# Fitting a nanobody to a hydrophobic patch with charged edges

This site on a GIY-YIG domain-containing protein posed a mixed chemical problem. An exposed strand offered backbone hydrogen bonds, neighbouring helices presented greasy side chains, and charged residues lay close by. A nanobody had to accommodate all three.

Target sequence: MNCKNTPTQRKRRTDRNHAIYELFCEVTGESYIGLTVVSGTALSSVRGRFNRHLSRANTESKDWNLCEALRTYGREGFTPYLLEVVRGKTAAHARERELTAIMKPALNTL

Starting nanobody: QVQLQESGGGLVQAGGSLRLSCAASGNTISHYSNGWYRQAPGKEREFVAAIIGPRYIDYADSVKGRFTISRDNAKNTVYLQMNSLKPEDTAVYYCASGGTYYWGQGTQVTVSS

Computed backbone of the complex, before any changes:
Amino acid sequence: MNCKNTPTQRKRRTDRNHAIYELFCEVTGESYIGLTVVSGTALSSVRGRFNRHLSRANTESKDWNLCEALRTYGREGFTPYLLEVVRGKTAAHARERELTAIMKPALNTL
Amino acid sequence: QVQLQESGGGLVQAGGSLRLSCAASGNTISHYSNGWYRQAPGKEREFVAAIIGPRYIDYADSVKGRFTISRDNAKNTVYLQMNSLKPEDTAVYYCASGGTYYWGQGTQVTVSS
């Protein structure tokens, strides 16, 4: 009856893994780079975030370059990539800014 | 989950070449960034090369022009072609996916003078 629980060290909210992802438009060669908290696997979190971008493309008031491209080219026009997993919110946001400065994704607003 | 296995390390004379392979299983690596890191005795692990996303490639300054990273999506494998090897390239080489999220076990490269 008694199952042994494997000890698990809980992550603090600020220490959680974050996935930096790229949504690559196969039609235009343009990209969007974003960040999401990892829950489950990093790749499944990226795919979940991609699905949310798709479902909200008509109603989202931010990210309008991405939303327009998603409405135009659809799910089939994009490939999601897991770029990096970074532990910690501050480090993840800093790394996202570095990658954005280097890669200059055309579908990011601002 | 992704499991990574490096191969192709060994002993080579300075000026020689080696090709490292990193075979992946559990998921397709074409949807990840893939890279190589190395760790010499008594030093911290350092970046060598990466393919970031579908096509962006980056190298550490110390290996530019000598090393080439490539990816074969059909074989689910990442390669590091190492030319003009120097004794300071001696290290355990690790492949990684998702930046530094998934790691292989490492393969030893030893460059003799």

Nothing was measured in a laboratory: all structures were computed, and all outcomes are predictions. Numbering runs sequentially along each chain, not by an antibody scheme, and mutations always refer to the binder.

At the start, the binder's His31 and Ser33 (CDR1) and Gly98 (CDR3) made backbone hydrogen bonds along the target strand spanning Leu82 to Val85. In CDR2, Ile52 and Tyr56 rested against the target helix bearing Met103, while Pro54 and Arg55 covered the target's Phe24. This design was the first running best.

## 1. His31Phe and Gly98Phe

Our model estimated that His31Phe with Gly98Phe sharply diminished binding. Phe31 could not replace histidine's hydrogen bond to the target's Arg47. Phe98 lost the backbone bond to the target's Val85 and lay against its Met1 instead, perhaps because the ring did not fit beside the strand.

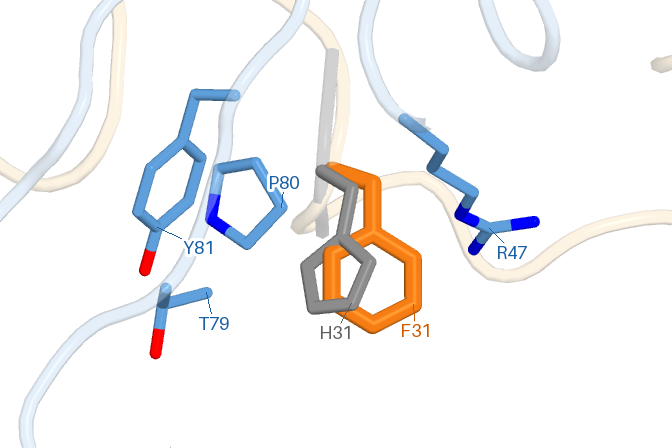
His31Phe near target Arg47 and Tyr81, with the old side chain gray, the new one orange and target residues blue. Dashes in these pictures mark polar contacts in a single prediction; the text counts only contacts that most of the models share.

## 2. Gly53Lys, Gly98Thr and Tyr101Phe

Introducing Gly53Lys, Gly98Thr and Tyr101Phe brought a steep decline in predicted binding. No reliable complex emerged. Gly53 had grazed the target's Glu22, while Gly98 and Tyr101 had met its Val85. Enlarging two glycines may have crowded the interface.

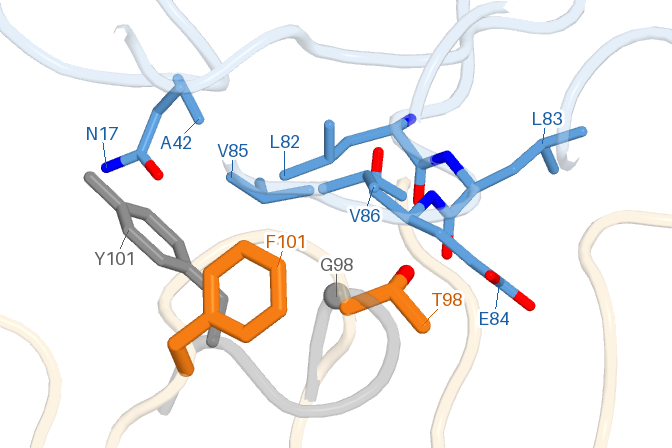
Tyr101Phe and Gly98Thr, overlaid on the earlier pose near target Glu84 and Val85.

## 3. Gly53Ala and Pro54Leu

In the modelled complex, Gly53Ala with Pro54Leu was strongly affinity-reducing. Ala53 made only glancing contact, and Leu54 kept the target's Phe24 and Tyr81 but left Glu22. The binder's Ser33 switched backbone partners from target Leu82 to Leu83, suggesting that reshaping CDR2 had disturbed the strand pairing.

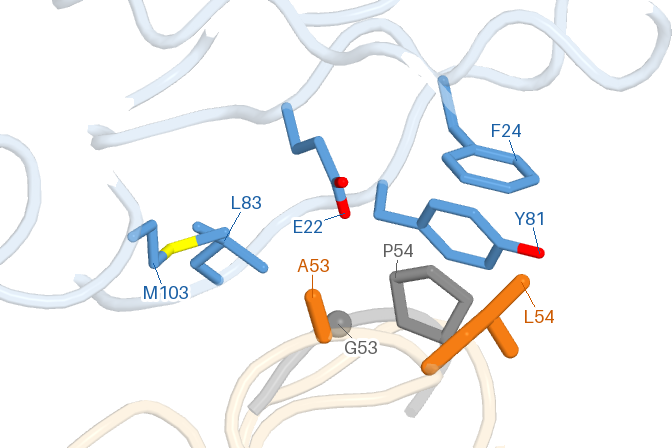
Pro54Leu and Gly53Ala near target Glu22, Phe24 and Tyr81.

## 4. Tyr32Arg and Ser33Ala

Carrying Tyr32Arg and Ser33Ala, the binder was predicted to be far weaker than the running best. Its placement became uncertain. Tyr32 had covered the target's Leu43 and Leu82, and Ser33 had hydrogen-bonded to the backbone of target Leu83. Losing the serine hydroxyl was one plausible cause.

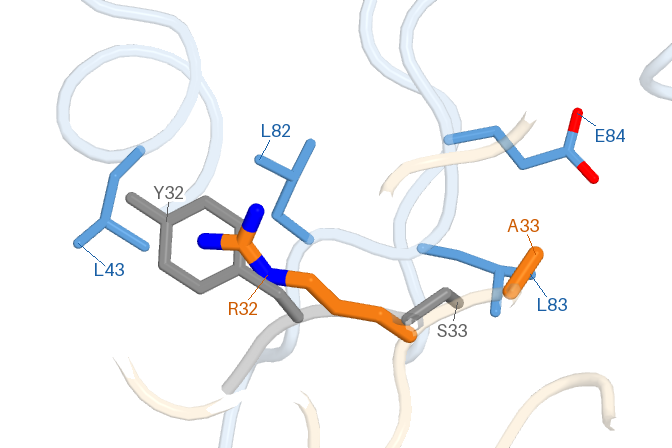
Ser33Ala and Tyr32Arg near target Leu43, Leu82 and Leu83.

## 5. Tyr56His and Gly98Leu

With Tyr56His and Gly98Leu, the nanobody was expected to bind much more loosely. His56 still lay against the target's Ile102 and Met103, but Leu98 gave up the backbone bond to target Val85 and merely brushed the strand. Bulk at position 98 again looked suspect.

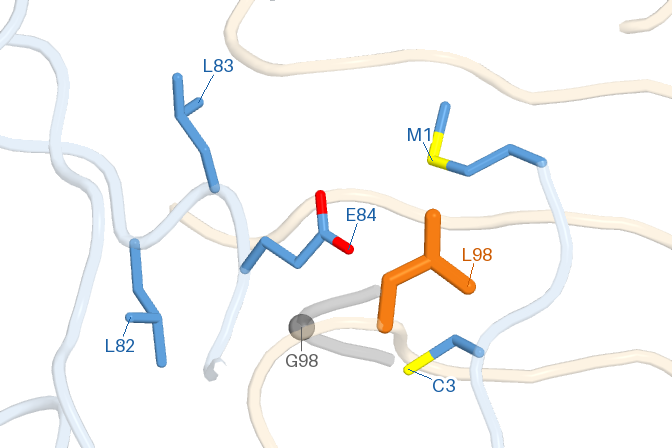
Gly98Leu near target Met1, Leu83 and Glu84.

## 6. Ile52Leu and Tyr56Phe

Our model estimated that Ile52Leu with Tyr56Phe boosted binding. Leu52 kept the target's Met103 but released Leu83, and the binder's Pro54 left target Glu22. Phe56 covered target Ile102 and Met103 as tyrosine had. These contacts did not explain the gain, though a ring without a hydroxyl may suit that greasy surface. This variant became the running best.

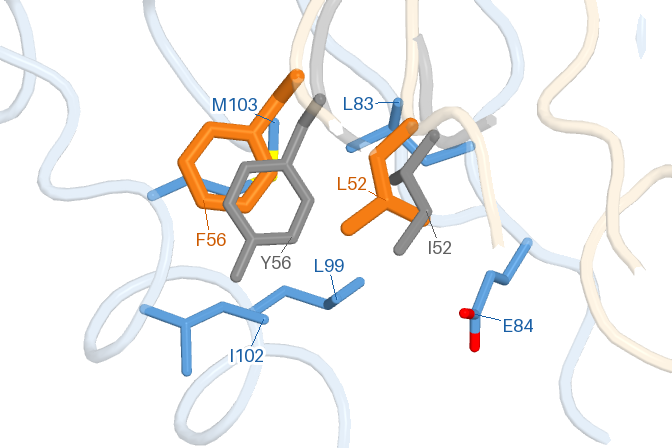
Ile52Leu and Tyr56Phe near target Leu83, Ile102 and Met103.

## 7. Leu52Ala, Pro54Met and Phe56Leu

Introducing Leu52Ala, Pro54Met and Phe56Leu caused a large drop in predicted binding. No dependable pose remained. Shrinking residues 52 and 56 probably thinned the hydrophobic cover over the target's Met103, while methionine replaced the rigid proline that had faced its Phe24.

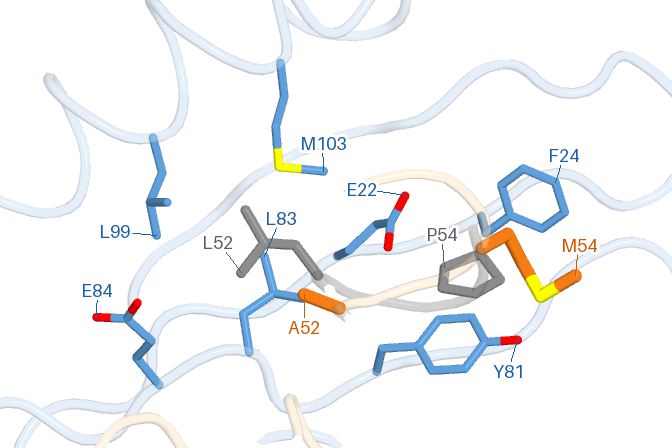
Pro54Met and Leu52Ala near target Phe24, Tyr81 and Met103.

## 8. Ser33Arg and Gly98Leu

Ser33Arg with Gly98Leu was computed to be a heavily affinity-reducing change. The binder could not be placed with confidence. Both original residues were small and bonded to the target's backbone, so longer side chains may have prevented that close approach.

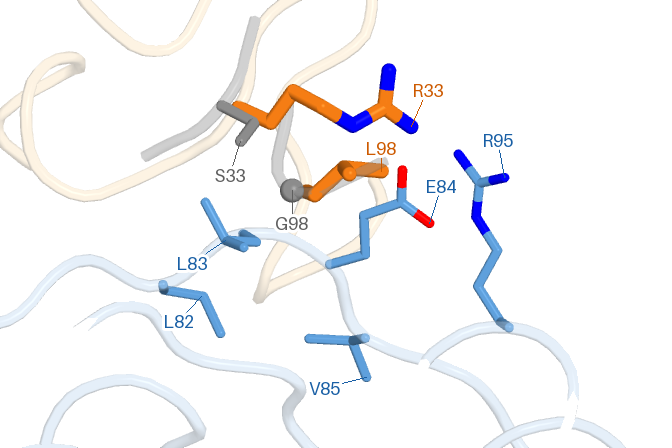
Ser33Arg and Gly98Leu, overlaid on the earlier pose near target Leu82 to Val85.

## 9. His31Leu, Gly53Phe and Arg55Phe

Carrying His31Leu, Gly53Phe and Arg55Phe, the binder was probably much weaker, according to the model. Leu31 and Phe53 both gained packing against the target's Tyr81. Phe55, however, scarcely reached target Phe24 and lost arginine's hydrogen bond to the backbone of target Gly29. Extra hydrophobic surface apparently did not compensate.

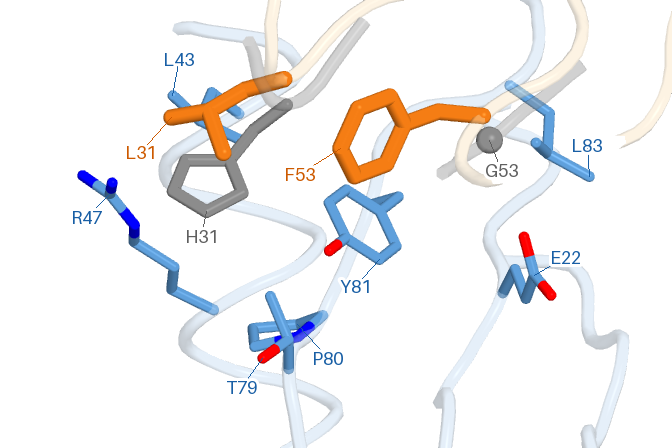
His31Leu and Gly53Phe near target Glu22, Arg47 and Tyr81.

## 10. Leu52Ile and Phe56Lys

With Leu52Ile and Phe56Lys, predicted binding was looser. Ile52 regained the target's Leu83, but Lys56 lost Met103 and only skimmed Ile102. A flexible, charged side chain was probably a poor substitute for a ring on this nonpolar patch.

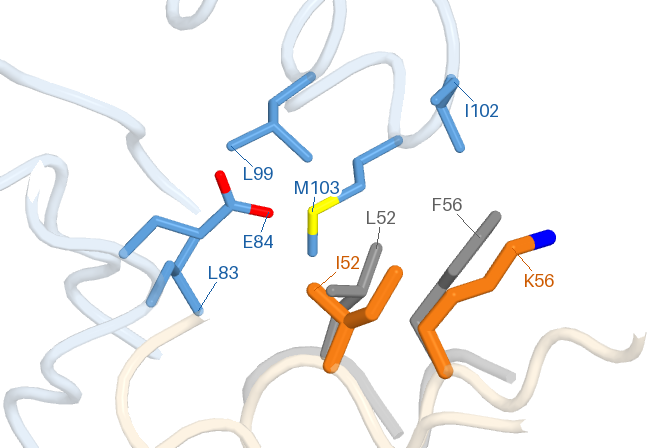
Leu52Ile and Phe56Lys near target Leu83, Ile102 and Met103.

## 11. Tyr32Ile and Gly53Lys

Our model estimated that Tyr32Ile with Gly53Lys greatly diminished binding. Ile32 kept the target's Leu82 and added Leu43, while Lys53 formed a salt bridge with target Glu22 and a hydrogen bond to target Ser31. However, the binder's Pro54 and Arg55 both left target Phe24, and Arg55 lost its bond to Gly29. Making room for lysine seemed to displace its neighbours.

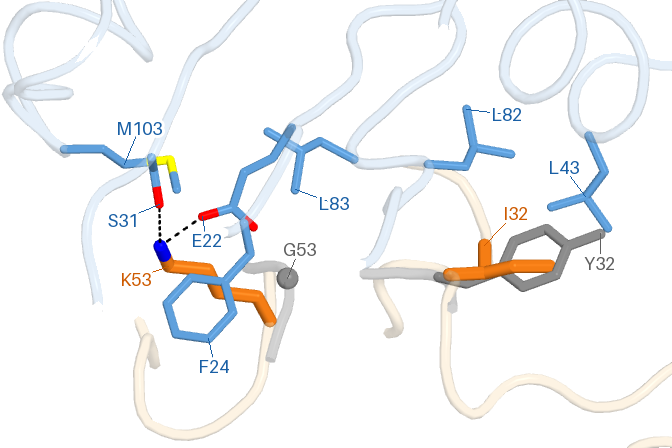
Gly53Lys and Tyr32Ile near target Glu22, Phe24, Ser31 and Leu43.

## 12. Leu52Ile, Gly98Ala and Tyr101Leu

Introducing Leu52Ile, Gly98Ala and Tyr101Leu produced no real shift in predicted binding. Ile52 touched the target's Leu83, Leu99 and Met103. Ala98 preserved the backbone bond to target Val85, and Leu101 took over tyrosine's packing there. A methyl group evidently fitted at position 98, but the running best stayed unchanged.

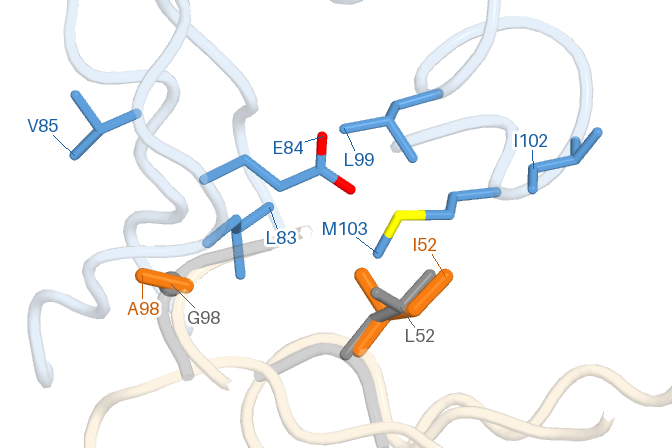
Leu52Ile and Gly98Ala near target Val85, Leu99 and Met103.

## 13. Pro54Arg and Tyr101Glu

In the modelled complex, Pro54Arg with Tyr101Glu was affinity-enhancing. Arg54 retained packing on the target's Phe24 and Tyr81, adding a salt bridge to Glu26 and a backbone hydrogen bond to Glu22. Glu101 still touched target Val85, although the binder's Gly98 lost its bond there. Arginine's long stem and charged tip plausibly suited aromatics bordered by an acid. Both mutations joined the running best.

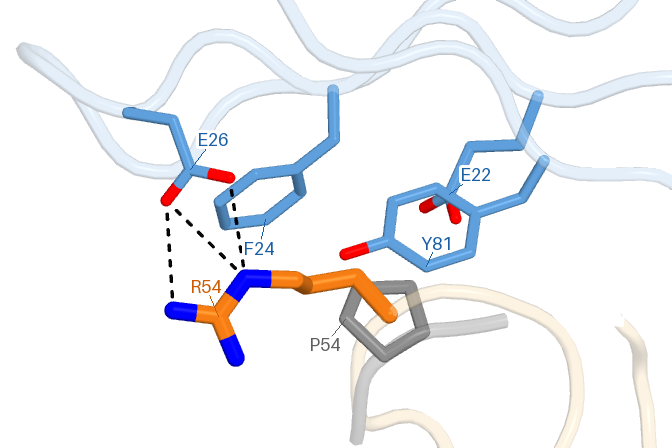
Pro54Arg near target Glu22, Phe24, Glu26 and Tyr81.

## 14. His31Asp and Arg54Phe

Carrying His31Asp and Arg54Phe, the binder was expected to be far weaker. Asp31 gained a salt bridge to the target's Arg47. Phe54 kept arginine's packing and backbone bond but could not pair with target Glu26, which suggested that the charge at position 54 mattered.

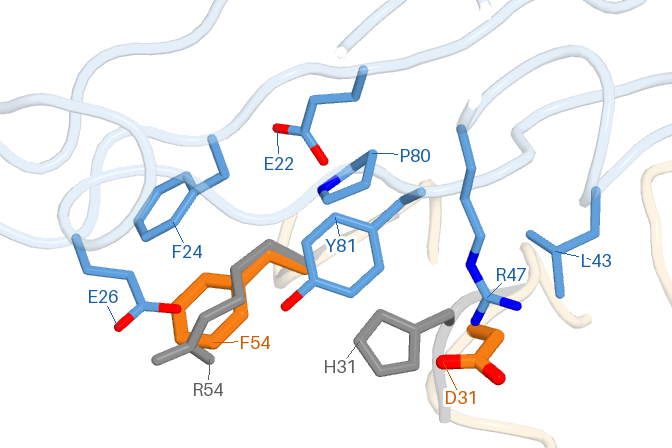
His31Asp and Arg54Phe near target Arg47, Phe24 and Glu26.

## 15. Tyr32Asp and Phe56Lys

With Tyr32Asp and Phe56Lys, the nanobody was predicted to bind far more loosely. No trustworthy arrangement was found. Charges replaced two rings, one over the target's Leu43 and Leu82, the other over Ile102 and Met103, probably leaving both greasy patches poorly covered.

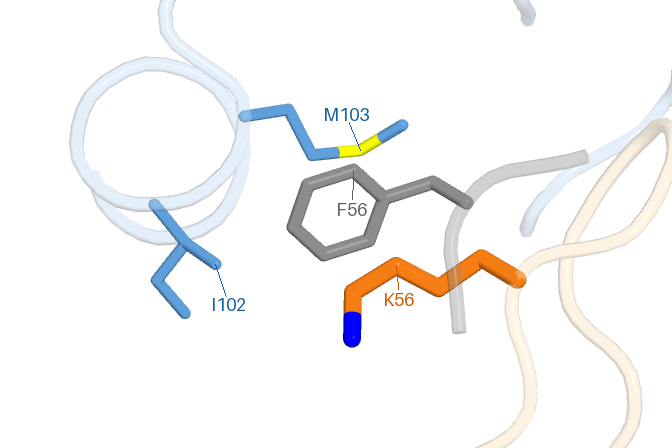
Phe56Lys near target Ile102 and Met103.

## 16. Thr28Asp, His31Asp and Tyr32Arg

Our model estimated that Thr28Asp, His31Asp and Tyr32Arg together boosted binding. Residue 28 had no lasting target contact before or after. Asp31 formed a salt bridge with the target's Arg47, and Arg32 kept Leu82 but released Leu43. The binder's Leu52 reached target Leu99, and its Gly98 recovered the bond to Val85.

All three mutations were carried forward. Asp31 and Arg32 had each appeared in a losing variant, so their partners there, Phe54 and Ala33, now looked the likelier culprits.

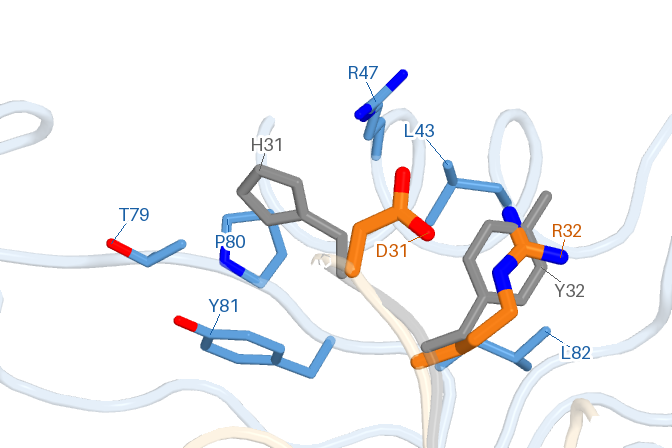
His31Asp and Tyr32Arg near target Leu43, Arg47 and Leu82.

## 17. Leu52Pro and Gly99Lys

Introducing Leu52Pro and Gly99Lys led to a severe decline in predicted binding. The model settled on no convincing pose. Leu52 had packed against the target's Leu99 and Met103, and the binder's Gly99 had paired with the backbone of target Leu83. Proline may have distorted CDR2, or lysine may have crowded the strand.

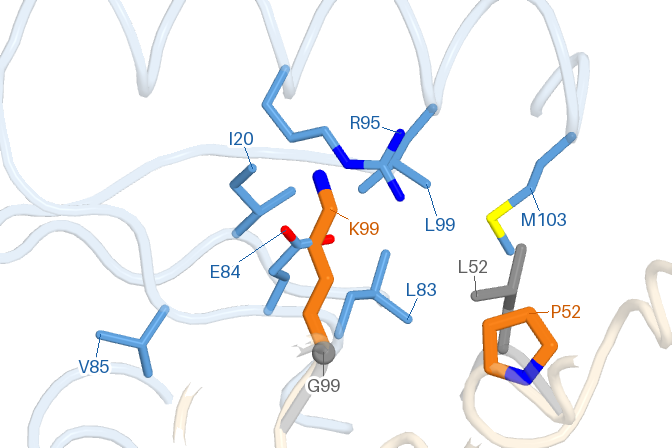
Leu52Pro and Gly99Lys, overlaid on the earlier pose near target Leu83, Leu99 and Met103.

## What this target wants from a binder

Variant 16 was the best overall, with a confidently modelled interface and far better predicted binding than the start. It carried Thr28Asp, His31Asp, Tyr32Arg, Ile52Leu, Pro54Arg, Tyr56Phe and Tyr101Glu.

Final nanobody: QVQLQESGGGLVQAGGSLRLSCAASGNDISDRSNGWYRQAPGKEREFVAAILGRRFIDYADSVKGRFTISRDNAKNTVYLQMNSLKPEDTAVYYCASGGTEYWGQGTQVTVSS

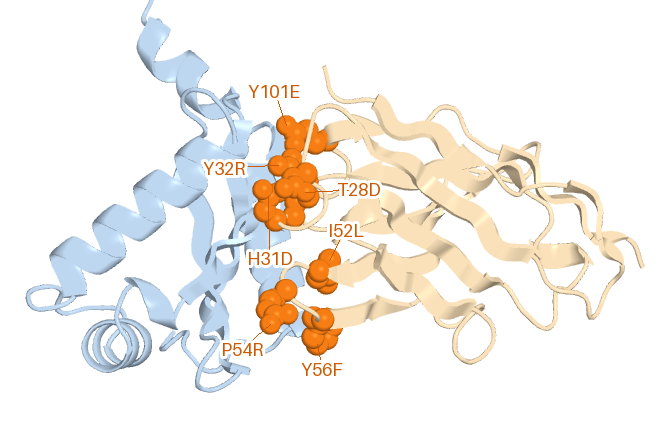
The final complex, with the target pale blue, the binder pale orange and mutated side chains as orange spheres.

Since mutations always came in groups, their individual roles remained inferences. The predictions favored backbone pairing with the target's Leu82 to Val85 strand through binder positions 31, 33, 98 and 99, with serine at 33 and glycine, or at 98 possibly alanine, in the CDR3 pair. They favored leucine or isoleucine at 52 and phenylalanine at 56 against the target's hydrophobic helix. At the edges, they favored Asp31 opposite target Arg47, and Arg54 across target Phe24 and Tyr81 toward Glu26. Positions 32 and 101 accepted charged side chains long enough to keep packing.

The predictions argued against replacing Gly53, Ser33 or Gly99, against anything larger than alanine at 98, and against lysine at 56. A new salt bridge was not enough when it came at the expense of existing contacts.